Student: The target is a DUF2200 domain-containing protein from Actinomycetes: MHRIFTTPFAAVYPLYVKKVERKGHTQAEVDQVITWLTGFDAAELQHHLDAETTFEDFFAAARLNPLADAVRGVICGVRIEELDDPLMKEIRILDKLVDEVARGRAMTKVLRGS

The starting minibinder, 63 residues long, is: QNSDQKELVEAIQNFIELLDFIIEKGKEEGIDKKIVDDFLDKLEDSFFNLLFVEDFESEFSNQ

A model of the two together, with the target as the first chain:
């Protein structure tokens, strides 16, 4: 079992924000990626942050975007489409989307099908 | 279980403080922002990889 699965999503969320802001992008763009992937609205996202919902419970509550599987490629040396664990794949998809924002990819391309 | 969660949360908080310290020191020393950013990119990639490393004992996985 991965230790990250039982870790609060709120513990990692600031790292995502710092990564994109350091590259001149915004917290709002991180939130767009999260809401696109999970189907949460802003109030639901804030609730999970305030409640310190774990990664496993966070993604279990999500209404995962049906285009999540279109997010492919390598993140941190890991090829997403080769992952077998569904939860780890969902987490790595989020990592990839955040990385794309940080690299300045157009949000219309980051948010697949938009 | 709870102590593993606290340990990982604390490591993440310490890493955030380290990132802030490196950014501030780079500004104080006049280091080119691109050089600092390239270093931080690598450091973040390594840390995110550590966060997602399977912490599963191999002797139990052989059963």

Where do they meet?

Tutor: The structures and binding effects here all come from computation rather than measurement. Two binder helices lie across a mostly helical site. The binder's Ile12, Phe15, Ile16, Phe47 and Phe48 surround target Leu15. On one side, binder Asp37, Asp41 and Glu44 face target Lys19, Arg22 and Lys23. On the other, the end of the second helix meets the target's N-terminus, Met88 and Arg92.

Student: Does changing the binder by D41I cost us anything in binding?

Tutor: Yes, a great deal of predicted binding is lost, so the start remains the running best. Asp41, in the second helix, forms salt bridges with target Arg22 and Lys23. Isoleucine merely rests against that lysine, and binder Asp37 loses its bonds to the arginine too. This basic patch seems to need a negative partner.

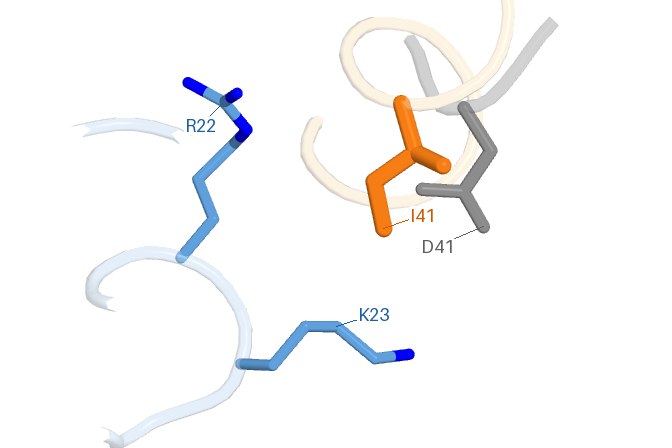
D41I beside target Arg22 and Lys23, with the old side chain gray, the new one orange and target residues blue. Only one of the repeated predictions is pictured each time, with dashes for its possible hydrogen bonds; the text counts only contacts that most of the models share.

Student: Should I16M with E54P go into the affinity-maturation round?

Tutor: Optional; predicted binding seems unaffected, and this variant is set aside. In the first helix, methionine covers target Pro14, Leu15 and Lys18 as isoleucine does. In the loop after the second helix, proline stays against target His2 but gives up a backbone hydrogen bond to it.

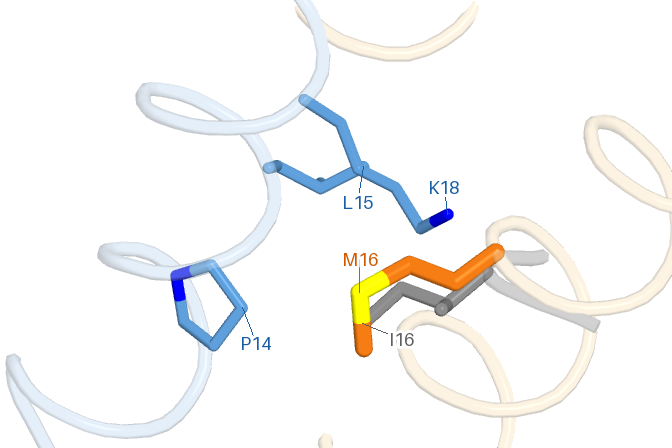
I16M beside target Pro14, Leu15 and Lys18.

Student: Does F52W with E54A undermine what the running best already does well?

Tutor: No, it is predicted to keep pace, though neither change is kept. At the second helix's end, tryptophan trades contacts with target His2 and Met88 for others, including hydrogen bonds to target Arg92 and Asp95. Binder Ala54 lets go of target His2, which binder Asp55 picks up. The gains and losses may cancel.

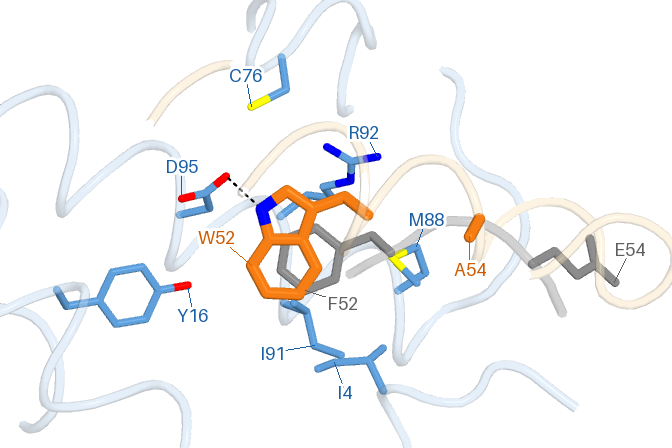
F52W and E54A, with target residues including Ile4, Met88, Arg92 and Asp95.

Student: After V53A and E54P, how well does this binder bind?

Tutor: Probably better than before, by the predictions, and this becomes the running best. Loop residue 53 only grazes target His2 either way, with alanine also brushing target Arg92, while proline again drops the backbone hydrogen bond. These contacts don't explain the gain. Proline might stiffen the loop, but neither change is tested alone.

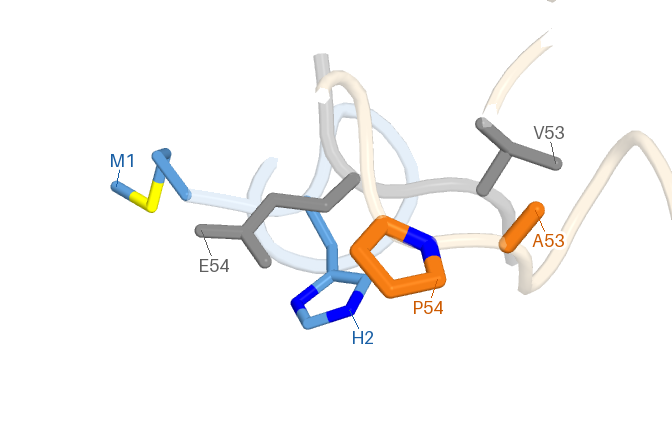
V53A and E54P beside target Met1 and His2.

Student: Hypothetically, would F48M make this binder worse or better?

Tutor: Neither, as modelled, so Phe48 stays. Its ring sits against target Leu15 and Tyr16, whereas flexible methionine skims these and several neighbors. Broader, lighter contact may make up for the ring.

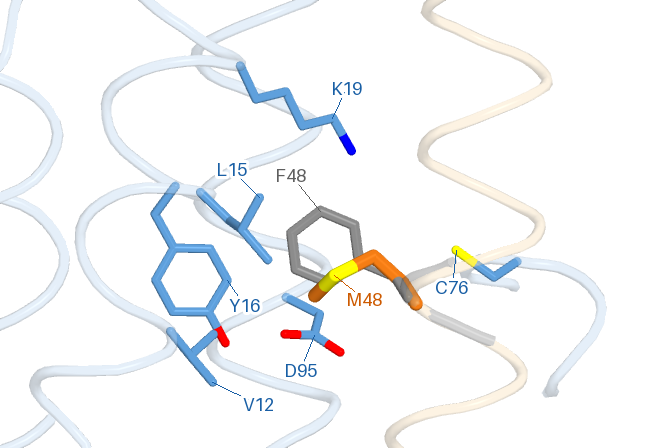
F48M among target residues including Val12, Leu15 and Tyr16.

Student: Can you tell me how binding shifts, if at all, with D41A and L51M?

Tutor: Predicted binding shifts downward, and both are dropped. Met51, late in the second helix, settles against target Ile4 and Val12, where leucine makes little contact. But Ala41 cannot form the salt bridges, and binder Lys33 and Asp37 lose hydrogen bonds to target Arg22. Those losses probably outweigh the added packing.

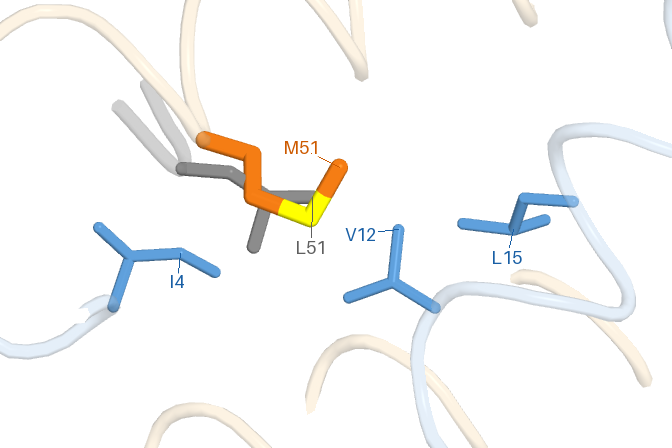
L51M beside target Ile4, Val12 and Leu15.

Student: Does D41P with N49L cost us anything?

Tutor: Yes, computed binding falls sharply, so neither is kept. Proline removes the salt bridges at 41 and may distort the helix. Farther along, Asn49 touches target Cys76 and hydrogen-bonds to target Arg92, while nonpolar leucine hardly reaches either. Both changes could contribute.

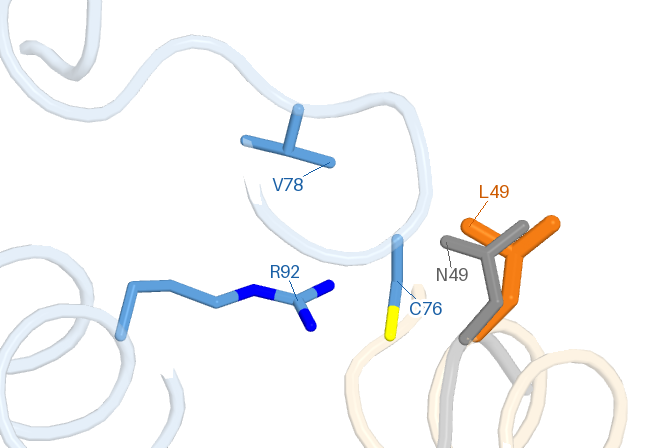
N49L beside target Cys76, Val78 and Arg92.

Student: Should D4E with D55V go into affinity maturation?

Tutor: Optional; modelled binding seems unchanged, and the running best stands. In the first helix, Asp4 has no lasting contact, and the longer glutamate only brushes target Arg3. In the loop, Val55 leans on that arginine and turns a faint contact with target Met1 into a backbone hydrogen bond, without evident net benefit.

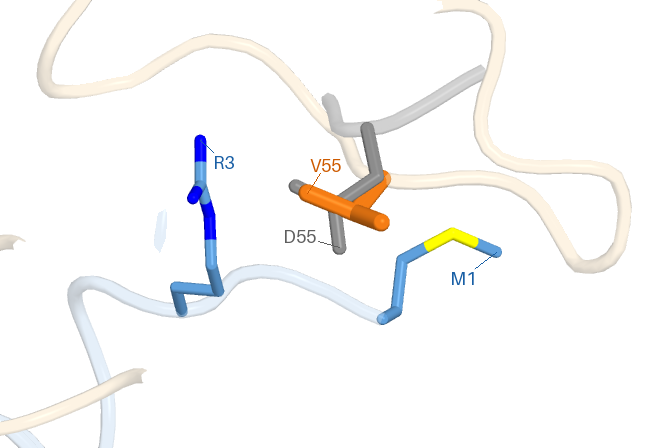
D55V beside target Met1 and Arg3.

Student: Does I16V with E44D undermine what the running best does well?

Tutor: Yes, it undermines predicted binding, so both are left behind. Each side chain loses a carbon. Val16 no longer reaches target Pro14; Asp44 keeps the salt bridge to target Arg22 but leaves target Lys19. Binder Asp37 also loses its bonds to the arginine, suggesting that reach matters here as well as charge.

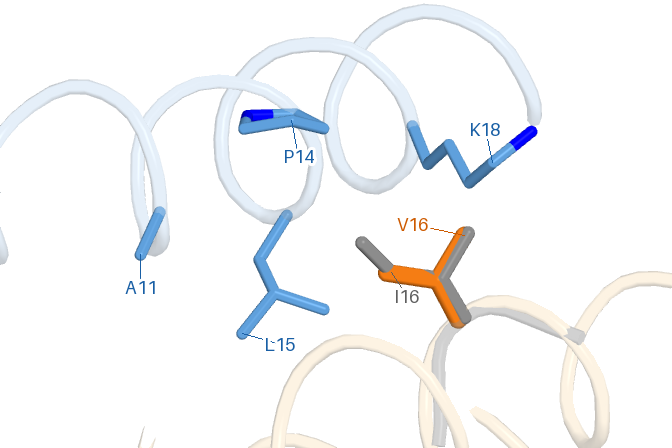
I16V beside target Ala11, Pro14, Leu15 and Lys18.

Student: After D45V and D55E, how well does it bind?

Tutor: It is expected to bind about as well as before, and neither change is adopted. In the second helix, Val45 lies against target Cys76, which aspartate only grazes, while Glu55 loses a faint contact with target Met1. Neither original aspartate forms a salt bridge, which may explain the tolerance.

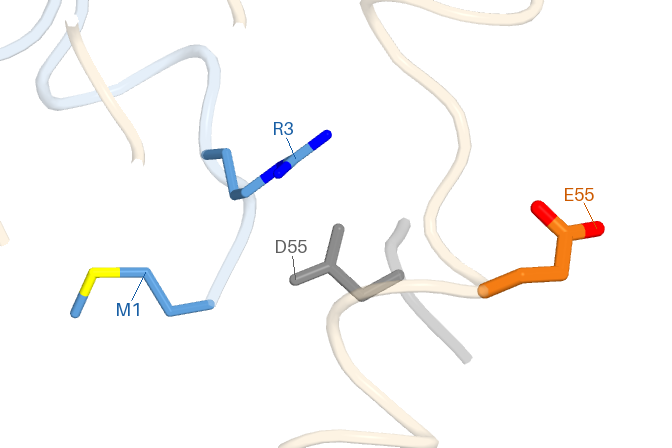
D55E with target Met1 and Arg3.

Student: Would F15A with E44L make binding worse or better?

Tutor: Worse, in the prediction, so both are discarded. Alanine removes the first-helix ring that rests on target Leu15. Leu44 still lies along target Lys19 but has no charge to pair with target Arg22. Hydrophobic contact and a salt bridge disappear together, so their costs can't be separated.

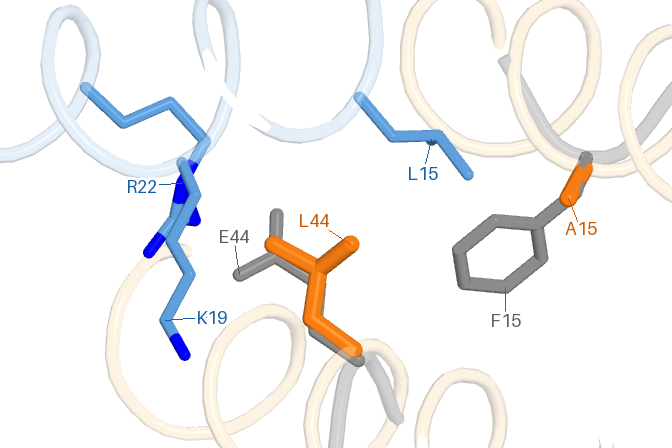
F15A and E44L beside target Leu15, Lys19 and Arg22.

Student: How does binding shift, if at all, with I12S and D37L?

Tutor: It shifts downward in the model, and the running best stays. Ser12 hydrogen-bonds to the backbone of target Ala11 but gives up isoleucine's contact with target Leu15. Leu37 still touches target Arg22, without the salt bridge or backbone hydrogen bond. Each seems mismatched: polar at a greasy patch, greasy at a charged one.

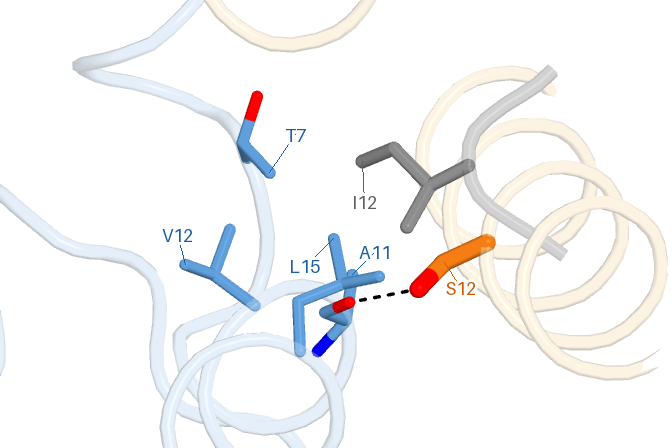
I12S beside target Thr7, Ala11, Val12 and Leu15.

Student: Does L50Y with F52G cost us any binding?

Tutor: No, it gains predicted binding and becomes the running best. Tyr50 brushes target Arg3, where leucine has no stable contact. Gly52 surrenders the ring's packing against target Ile4, Met88, Ile91, Arg92 and Asp95, yet binder Phe48 and Asn49 gain backbone hydrogen bonds to that Arg92. Less bulk may let the helix settle differently, though either change could be responsible.

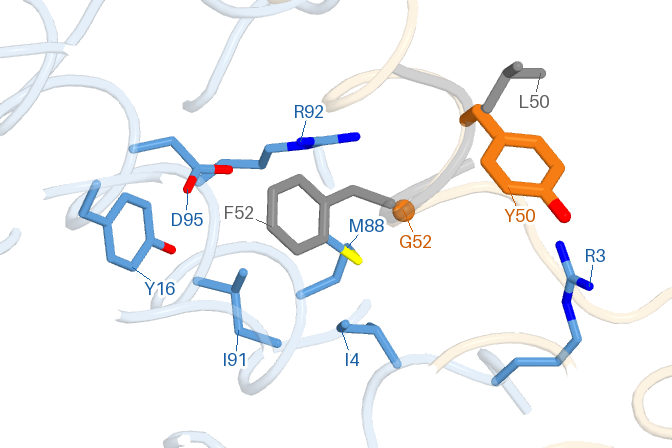
L50Y and F52G, with target residues including Arg3, Ile4, Met88 and Arg92.

Student: Should A53I go into affinity maturation?

Tutor: Optional; computed binding looks much the same, so Ala53 stays. Alanine lightly touches target His2 and Arg3, and isoleucine only the histidine. The larger side chain apparently finds nothing to fill.

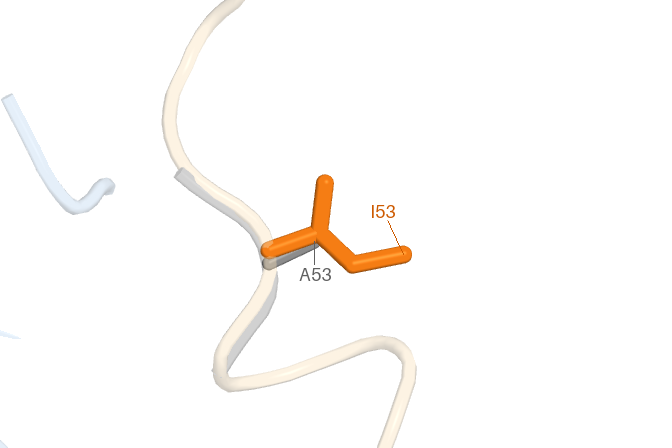
A53I, with no target residue near enough to be drawn.

Student: Does D41W with Y50D undermine the running best?

Tutor: Yes, binding is predicted to weaken, and neither is carried forward. Tryptophan spreads over target Lys19, Lys23, Asp99, Ala102 and Arg103 but forfeits the salt bridges, while Asp50 loses the light touch on target Arg3. Extra surface seems a poor substitute for charge at 41, although Y50D may share the blame.

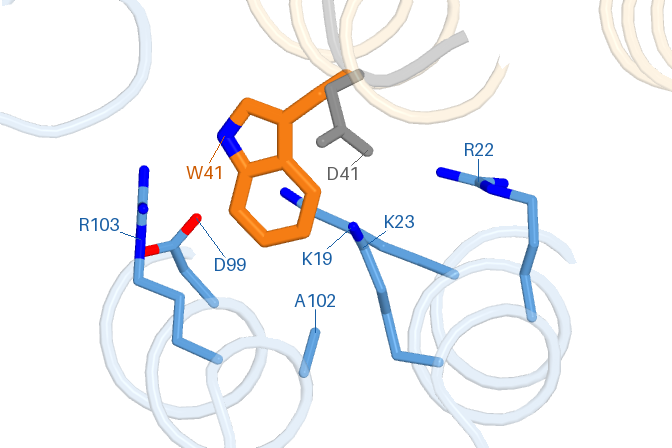
D41W among target Lys19, Arg22, Lys23, Asp99, Ala102 and Arg103.

Student: After G52A, how well does this binder bind?

Tutor: Probably better than before, as modelled, so the change is kept. Glycine only skims target His2, Met88 and Arg92; alanine nestles against the methionine and makes a backbone hydrogen bond to the histidine. Binder Asn49, Tyr50 and Leu51 gain hydrogen bonds to target Arg92, Arg3 and Ile4, respectively. A methyl group plausibly steadies the helix end while adding little bulk.

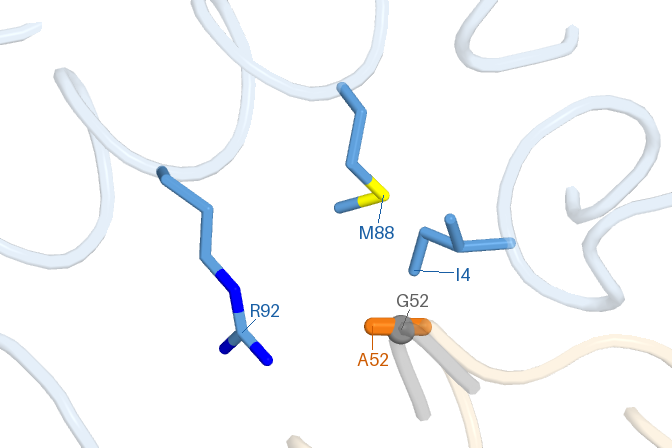
G52A beside target Ile4, Met88 and Arg92.

Student: Which design is best overall?

Tutor: The one carrying L50Y, F52A, V53A and E54P, which has a confidently modelled interface and is predicted to bind far better than the start: QNSDQKELVEAIQNFIELLDFIIEKGKEEGIDKKIVDDFLDKLEDSFFNYLAAPDFESEFSNQ

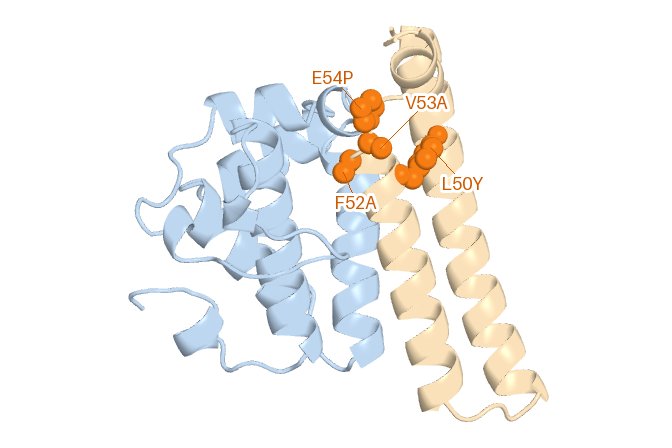
The whole final complex, with the target pale blue, the binder pale orange and side chains that differ from the start as orange spheres.

Student: So what does this target want from a binder?

Tutor: The predictions favor acidic side chains at binder positions 37, 41 and 44, facing target Arg22 and its neighboring lysines. Asp41 has the clearest case: every variant replacing it fares worse, including a single change. They also favor substantial hydrophobic side chains at 12, 15, 16 and 48 around target Leu15, with methionine tolerated at the last two. Avoid shrinking 12, 15 or 16, or removing the acids' charge or reach, bearing in mind that most of this evidence comes from paired changes.

Near the target's N-terminus, the predictions favor a small alanine at binder position 52, alongside Tyr50, Ala53 and Pro54. That stretch forms backbone hydrogen bonds with target His2, Arg3 and Ile4, while binder Asn49 bonds to target Arg92. Extra bulk at 52 or 53 brings no predicted gain, so backbone fit appears to matter more there than side-chain size.